# Fitting a minibinder to a Bifidobacterium HNH domain-containing protein

This site on an HNH domain-containing protein from Bifidobacterium posed a mixed chemical problem. Formed mostly from loops, it set charged arginines and small polar groups beside tyrosine rings, so a binder had to cover nonpolar surface without stranding the polar atoms next to it.

Target sequence: MSRRKTDNPSKKTCDMVDSRDGYRCVRCGRSLYAVSGSRHHRMLRKQAPKSIKHNVENLILLCGSGDTGCHGYVHANPAESYGKGWMVKSYEIPASKPLLTFHGWVLLHHDGTMAPYRMEKS

Starting minibinder, 84 residues: MRRLIRIAKRIVRRAMRYALRRRRGRYSRRYNRRMYRAIMRFFDSFDRYFAGNAEALEDLLYTVYYFIYVVANGRSPSSFIKND

Co-folded model of the target and the binder:
Amino acid sequence: MSRRKTDNPSKKTCDMVDSRDGYRCVRCGRSLYAVSGSRHHRMLRKQAPKSIKHNVENLILLCGSGDTGCHGYVHANPAESYGKGWMVKSYEIPASKPLLTFHGWVLLHHDGTMAPYRMEKS
Amino acid sequence: MRRLIRIAKRIVRRAMRYALRRRRGRYSRRYNRRMYRAIMRFFDSFDRYFAGNAEALEDLLYTVYYFIYVVANGRSPSSFIKND
């Protein structure tokens, strides 16, 4: 008898994230059909409350796994990752945290859309 | 390279139409349109990012191949992306 945690995003959520990101790594732009990759939690699974953990704005596509590809780069460089929105602090809001992509800076909306992010006057 | 992108878009567009007609009712029309737009957006951004890059040809070929493959077999384009 085994107990498995199947705490993963729904199929609908996965489809929304994958199509939003164009089936590409958001950092380097490589097609995830050409190189393997996964849905990365910006606010990490262990830190995120259930109301955030699997939201589309908390999930981005990154190539690689473990210590390889952009996944490896993001986890090996936490200060840069938090600054560029690839990782999100537990006290921040993913939909309000700018994300640097290979197309530039964006905000990821809760409804699965995204928009360019620009510096705004206060 | 622009000719290859145009041909790839035409092939993918036709394969999607064929597969959606044979699989009518498996996915909503709104969902299918979203997938189609995402795939076309990939091809629309191709020149801006991948021009002169050998990896760009690899990305194009694999993306076209697997989209046709998953559509022809009634699988989601998301089926090859894993949860972290």
């Amino acid at each position: 008898m085994s107990r498995r945690k199947t705490d993963n995003p729904s199929k609908k959520t996965c489809d929304m994230v994958d199509s939003r990101d164009g089936y590409r790594c958001v950092r380097c732009g490589r097609s995830l059909y050409a190189v393997s990759g996964s849905r990365h939690h910006r606010m990490l699974r262990k830190q995120a409350p259930k109301s955030i953990k699997h939201n589309v704005e908390n999930l981005i596509l990154l190539c690689g796994s473990g210590d390889t590809g952009c996944h490896g780069y993001v986890h090996a460089n936490p200060a840069e990752s938090y600054g560029k929105g690839w990782m999100v602090k537990s006290y921040e809001i993913p939909a309000s945290k700018p994300l640097l992509t290979f197309h530039g800076w964006v905000l990821l909306h809760h409804d699965g859309t995204m928009a360019p992010y620009r510096m705004e006057k206060s | 390279m622009r000719r290859l992108i145009r041909i790839a878009k035409r092939i993918v567009r036709r394969a999607m139409r064929y597969a959606l007609r044979r699989r009518r009712g498996r996915y909503s029309r709104r969902y299918n349109r979203r997938m189609y737009r995402a795939i076309m957006r990939f091809f629309d951004s191709f020149d801006r990012y991948f021009a002169g890059n050998a990896e760009a040809l690899e990305d194009l070929l694999y993306t076209v191949y697997y989209f046709i493959y998953v559509v022809a077999n009634g699988r989601s384009p998301s089926s090859f992306i894993k949860n972290d």

All structures here were computed, and each verdict on binding is a prediction from a modeled interface, not a measurement.

At the start, the binder's second helix lay across target Tyr23 and Arg24, its third helix met the target loop from Arg30 to Ala34, and its C-terminal tail reached target Arg39. Each variant was made from, and compared with, the best design so far.

## S45D/K82D

Binder Ser45, in helix 2, hydrogen-bonded to target Arg24, and tail residue Lys82 paired backbones with target Arg39. With S45D/K82D present, predicted binding appeared greatly diminished. The variant could not be placed reliably, leaving neither aspartate's role clear.

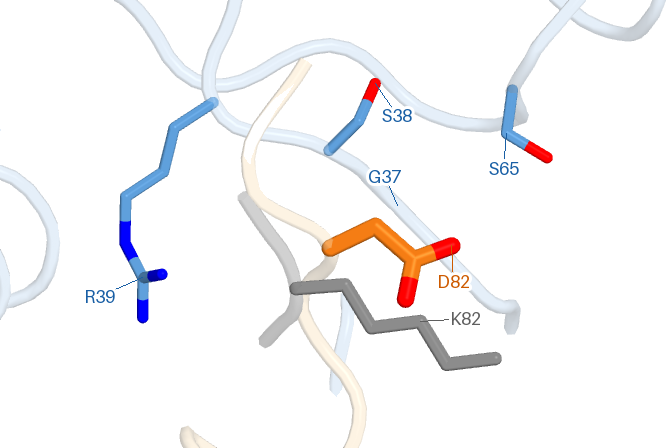
K82D near target Ser38 and Arg39, with the old side chain gray, the new one orange and target residues blue. Dashes in these pictures mark polar contacts in a single prediction; the text goes by what most predictions agree on, which may be fewer bonds.

## D59E/K82D

Binder Asp59, in helix 3, formed a salt bridge with target Arg30 and a hydrogen bond to the target's Ser31 backbone; Lys82 lay along target Arg39. Carrying D59E/K82D, the binder was expected to attach far less firmly. No dependable complex emerged to separate the two effects.

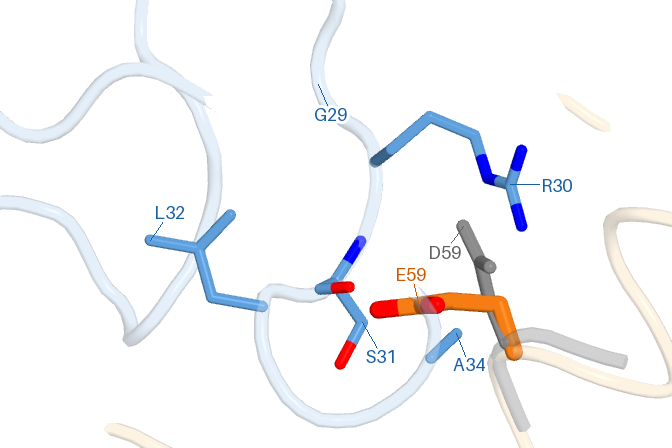
D59E overlaid on the earlier pose, near target Arg30 and Ser31.

## F46H/R48L

In helix 2, binder Phe46 only grazed target Arg24, as Arg48 did target His103. F46H/R48L was a large predicted loss for binding. The docking became uncertain, and such faint original contacts did not explain the drop.

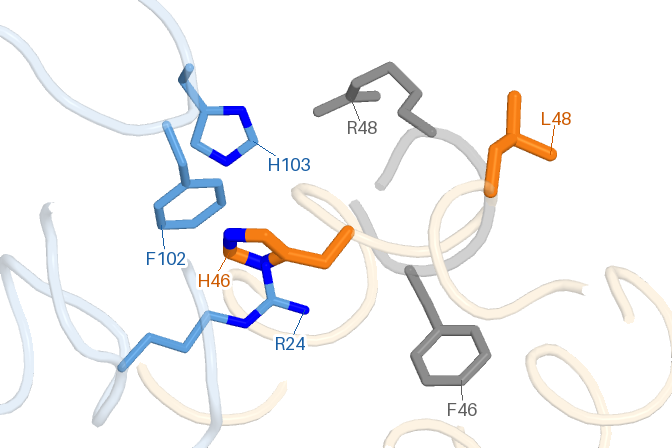
F46H/R48L overlaid on the earlier pose, near target Arg24, Phe102 and His103.

## I39F

Binder Ile39, in helix 2, rested against target Tyr23. The computed effect of I39F was roughly neutral for binding, and it was not kept. The phenylalanine found no lasting partner. Binder Phe50 gained contact with target Gly29 while binder Tyr31 lost its packing against target Asp15, changes that may have balanced out.

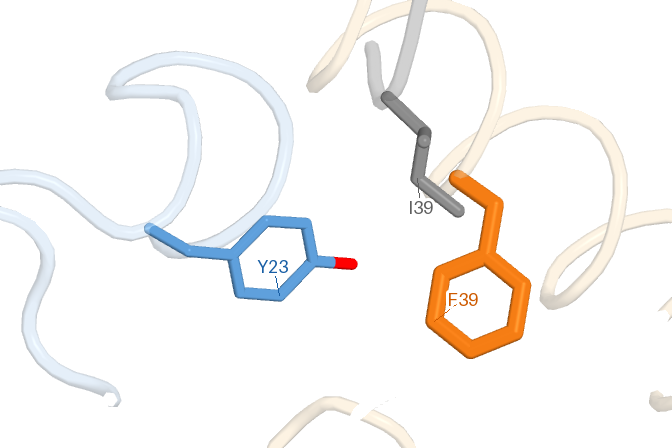
I39F beside target Tyr23.

## A38R/F80W

Binder Ala38, in helix 2, sat against target Ser19 and Tyr23, and tail residue Phe80 against target Tyr33. Modeled binding after A38R/F80W was weaker. No trustworthy arrangement was found; either larger side chain might have crowded the interface.

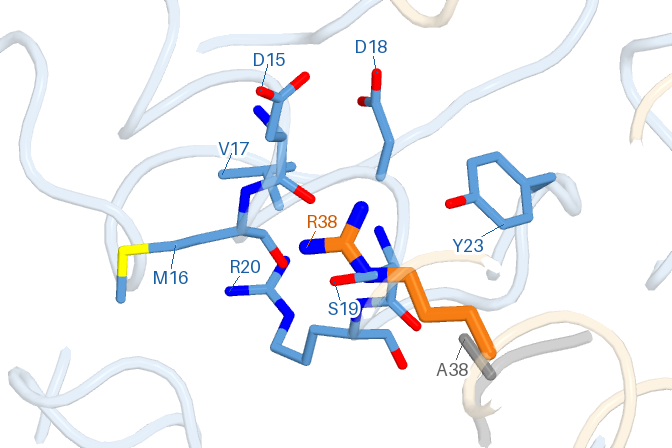
A38R overlaid on the earlier pose, near target Ser19, Arg20 and Tyr23.

## D59E

This mutation alone lengthened the binder acid that held target Arg30 and Ser31. According to the prediction, D59E made the binder worse at holding the target. Its placement was uncertain, but since glutamate keeps the charge and adds a methylene, reach probably mattered here.

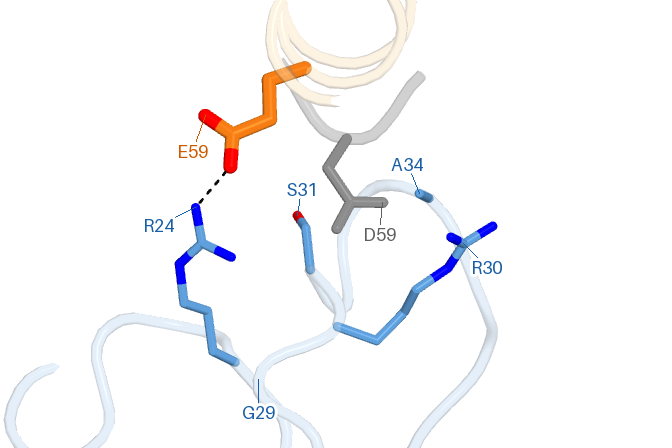
D59E with target Arg24, Arg30 and Ser31.

## F43L/S45D

Binder Phe43, in helix 2, had no persistent target contact, while Ser45 hydrogen-bonded to target Arg24. In the presence of F43L/S45D, predicted binding appeared enhanced, making this the best design so far.

Asp45 formed a salt bridge with target Arg24 and both touched and hydrogen-bonded to target His103. Binder Arg41 also bonded to the backbone of target Ser19. Giving the target arginine a charged partner plausibly helped, although Leu43, still off the interface, could have contributed indirectly.

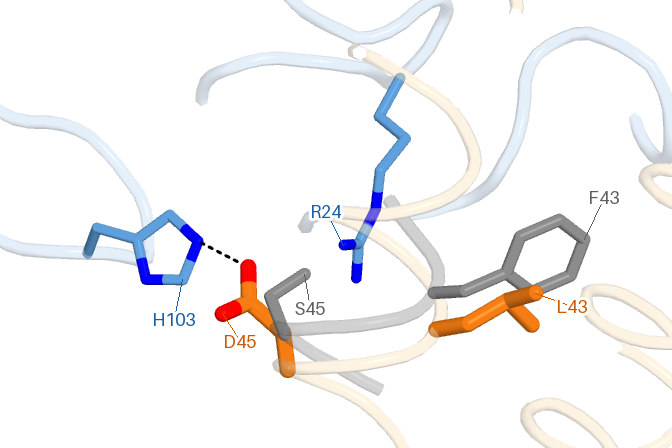
F43L/S45D with target Arg24 and His103.

## D59E/N83R

Binder Asp59 paired with target Arg30, while tail residue Asn83 touched target Asn8 and hydrogen-bonded to target Arg39. With D59E/N83R, the binder was predicted to attach much less firmly. It had no well-defined position, and D59E, already unfavorable alone, was the likelier cause.

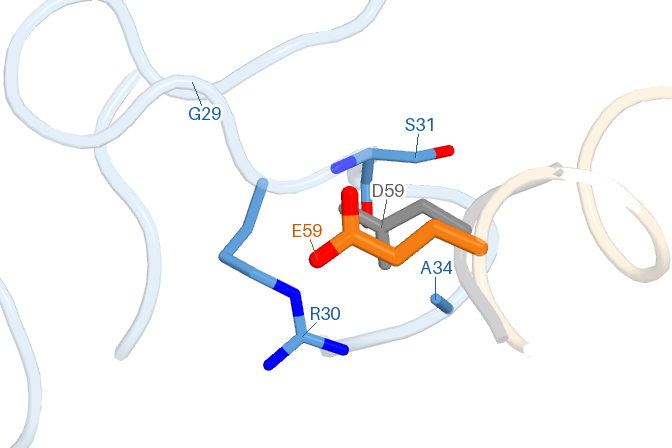
D59E superimposed on the earlier pose, beside target Arg30, Ser31 and Ala34.

## D45Y/D59S

Binder Asp45 and Asp59 formed salt bridges with target Arg24 and Arg30, respectively. D45Y/D59S was a heavy loss for computed binding. No reliable contacts could be read, but removing both acids presumably left those arginines poorly compensated.

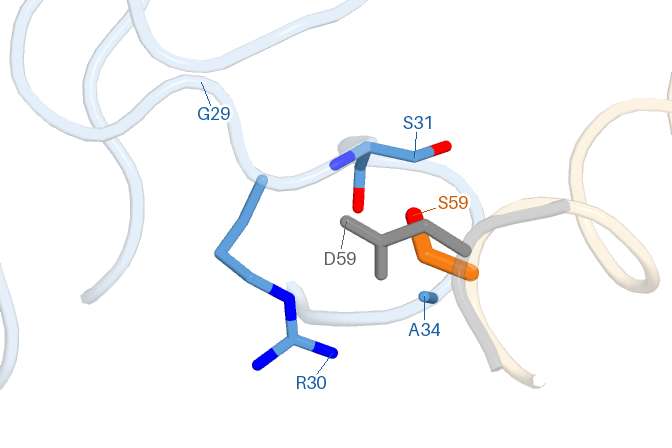
D59S overlaid on the earlier pose, near target Arg30 and Ser31.

## A38D

The methyl group of binder Ala38 now touched only target Tyr23. The predicted effect of A38D was strongly favorable for binding, and it joined F43L/S45D in the best design so far.

Asp38 lay against target Gly22, Tyr23 and Tyr33 and hydrogen-bonded to Tyr33. A short carboxylate can accept a bond from a tyrosine hydroxyl with little added bulk, which probably suited this spot. Binder Arg37 gained a hydrogen bond to target Ser19, while binder Ile39 and Asp59 settled against target Tyr33 and Ala34, respectively. These gains apparently outweighed contacts lost by binder Tyr31, Arg41 and Glu58.

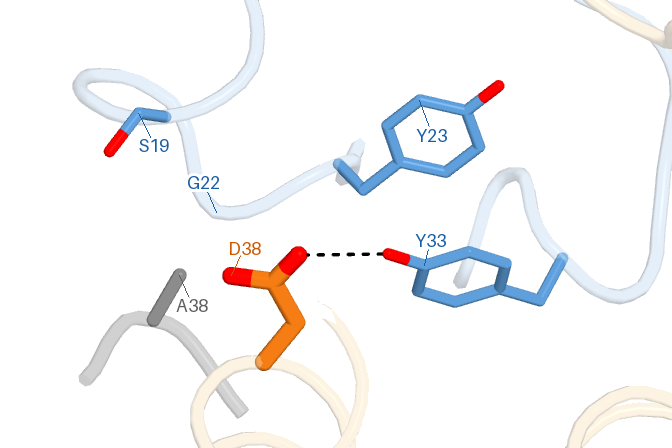
A38D among target Ser19, Gly22, Tyr23 and Tyr33.

## Y31R/I39F

Binder Tyr31, in helix 2, no longer had a stable partner, and Ile39 leaned on target Tyr33. Predicted binding after Y31R/I39F was much weaker, with no credible docking. I39F had been tolerated earlier, so either the new arginine was costly or the ring fitted poorly now that position 39 faced target Tyr33.

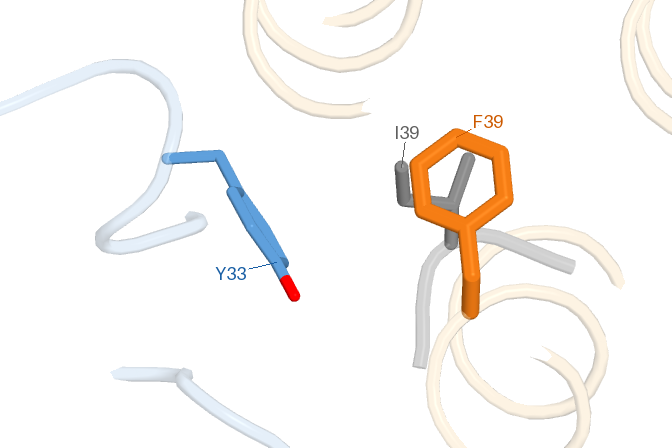
I39F beside target Tyr33.

## R34K/Y66G

Binder Arg34, in helix 2, touched target Ser19, and Tyr66, in helix 3, lay against target Tyr33. By the prediction, R34K/Y66G left the binder far worse at holding the target.

Both replacements made only glancing contact. Binder Met35 and Asp38 also lost hold of target Tyr33, although binder Pro77 picked it up. Glycine removes the ring and tends to destabilize helices, so it may have loosened this cluster, though its effect was not isolated.

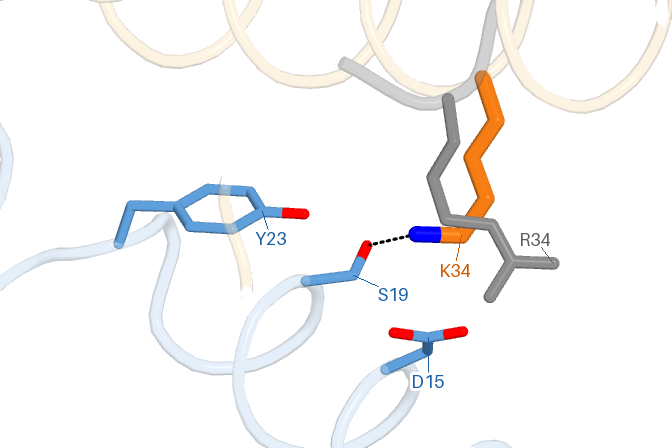
R34K near target Asp15, Ser19 and Tyr23, with the old binder overlaid on the new pose.

## D45H/Y49F

Binder Asp45 engaged target Arg24 and His103, and Tyr49, a helical turn along, covered target Gly29 and Arg30. With D45H/Y49F present, modeled binding appeared sharply diminished. The geometry was unresolved. Mostly neutral histidine would be a poor substitute in the salt bridge, and the missing tyrosine hydroxyl may also have mattered.

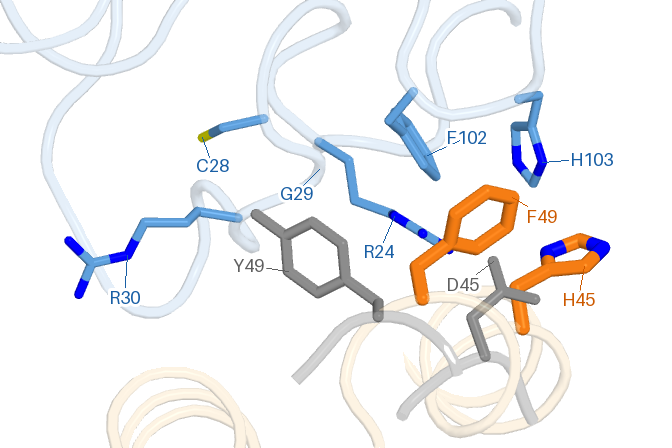
D45H/Y49F with target Arg24, Gly29, Arg30 and His103.

## N83R/D84T

At the binder's tail end, Asn83 contacted target Asn8 and Arg39, and Asp84 engaged target Arg39, His40, Arg45 and His71. Carrying N83R/D84T, the binder was expected to attach more firmly, and this became the best design so far.

The pose shifted. Arg83 lay against target Ala34 and paired backbones with it, despite nearing the like charge of target Arg30, which Thr84 only brushed. Binder Lys82 gained a bond to the target's Leu32 backbone and contact with target Tyr33 and Ala34, while binder Ile81 left target Tyr23, Leu32 and Ser38. The benefit may have come from reseating the tail, and neither mutation could be credited alone.

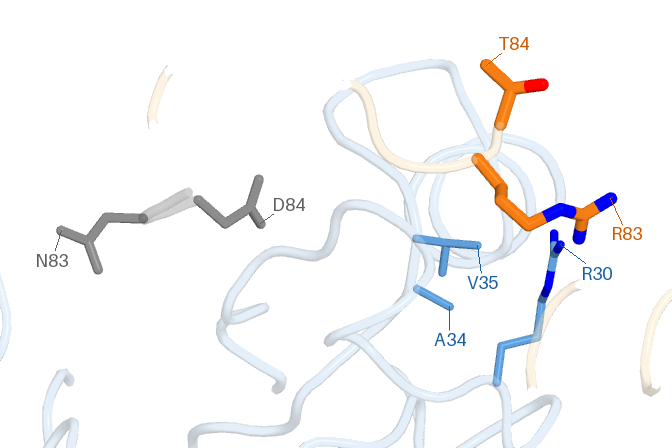
N83R/D84T near target Arg30, Ala34 and Val35, with the old binder overlaid on the new pose.

## T63S

Binder Thr63, in helix 3, hydrogen-bonded to target Ser31 and nestled against both it and target Tyr33. T63S was a large predicted loss for binding, with no reliable placement. Serine keeps the hydroxyl, suggesting that threonine's methyl supplied packing or oriented the hydrogen bond.

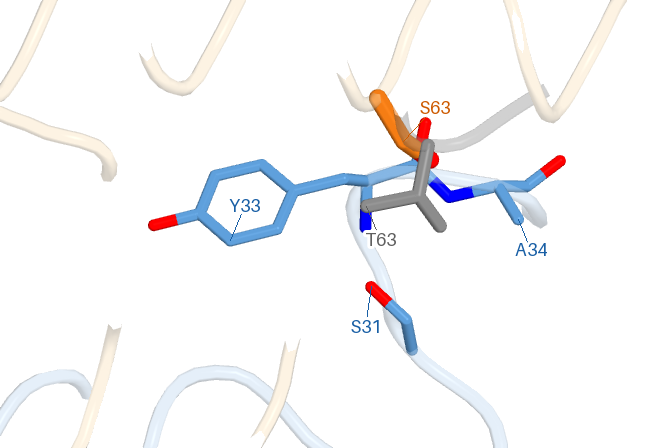
T63S with target Ser31, Tyr33 and Ala34.

## D59E/T84N

Binder Asp59 paired with target Arg30 and touched target Ala34, while Thr84 skimmed that same arginine. The computed effect of D59E/T84N was strongly unfavorable for binding. The complex was poorly defined, but the result again fitted a preference for the shorter acid.

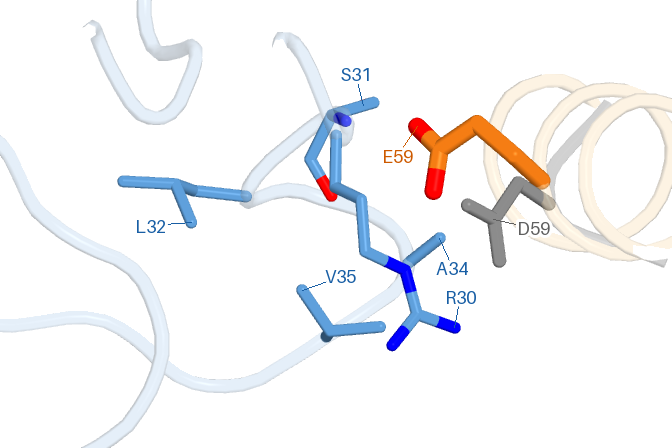
D59E overlaid on the earlier pose, near target Arg30, Ser31 and Ala34.

## F46Y/T84N

Binder Phe46 had no consistent partner, and Thr84 hardly reached target Arg30. Predicted binding after F46Y/T84N was weaker. Tyr46 stayed unengaged, and Asn84 grazed target Ser36. Binder Asp59 lost contact with target Ala34, yet binder Asp45 and Glu55 gained polar contacts with target His103 and Arg30, respectively, leaving no clear explanation.

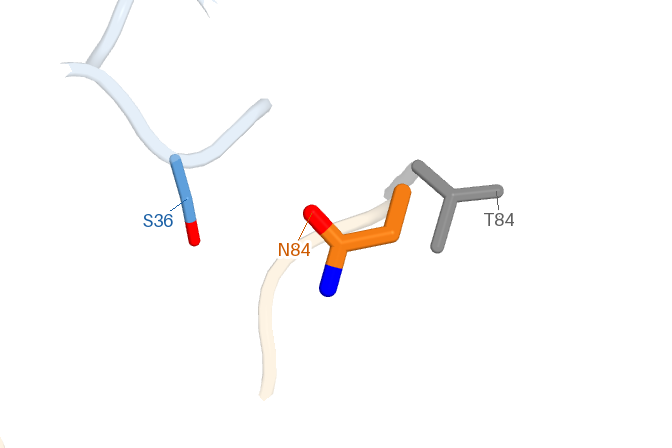
T84N beside target Ser36.

## I39F/T84N

Binder Ile39 rested on target Tyr33, with Thr84 at the fringe of target Arg30. According to the prediction, I39F/T84N made the binder much worse at holding the target. No convincing complex emerged. Crowding at target Tyr33 was plausible, but every variant containing T84N had also lost ground.

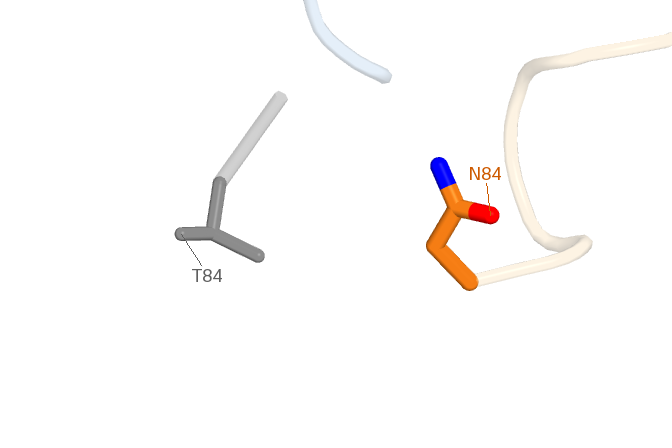
T84N overlaid on the earlier pose, with no target residue near enough to draw.

## The resulting design and what the target wanted

The best design overall carried A38D/F43L/S45D/N83R/D84T. Its interface was modeled with confidence, and its predicted binding was far better than that of the start.

Final sequence: MRRLIRIAKRIVRRAMRYALRRRRGRYSRRYNRRMYRDIMRFLDDFDRYFAGNAEALEDLLYTVYYFIYVVANGRSPSSFIKRT

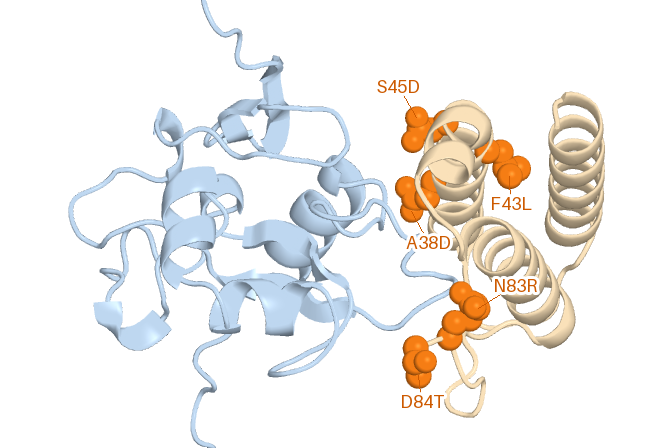
The whole final complex, with the target pale blue, the binder pale orange and side chains that differ from the start as orange spheres.

The predictions favored short acids at three binder positions: Asp38 hydrogen-bonding to target Tyr33, Asp45 pairing with target Arg24, and Asp59 pairing with target Arg30. Single mutations supported the choices at 38 and 59, whereas the evidence at 45 came from paired changes.

They also favored enclosing target Tyr33 with binder Met35, Ile39, Thr63 and Tyr66, while the binder's aromatic Phe42 and Tyr49 covered the two arginines. Around this core, binder Arg34, Arg37 and Arg48 made polar contacts with target Asp15, Ser19 and His103, respectively. The preferred tail used Lys82 and Arg83 to bond to the target backbone at Leu32 and Ala34.

The clearest changes to avoid, by these predictions, were the seemingly conservative D59E and T63S. Paired mutations also argued against removing the acids at 45 and 59, placing arginine at 38, stripping the ring from 66, or putting phenylalanine at 39 once it faced target Tyr33. Side-chain length and shape appeared to matter even where charge and polar groups were preserved.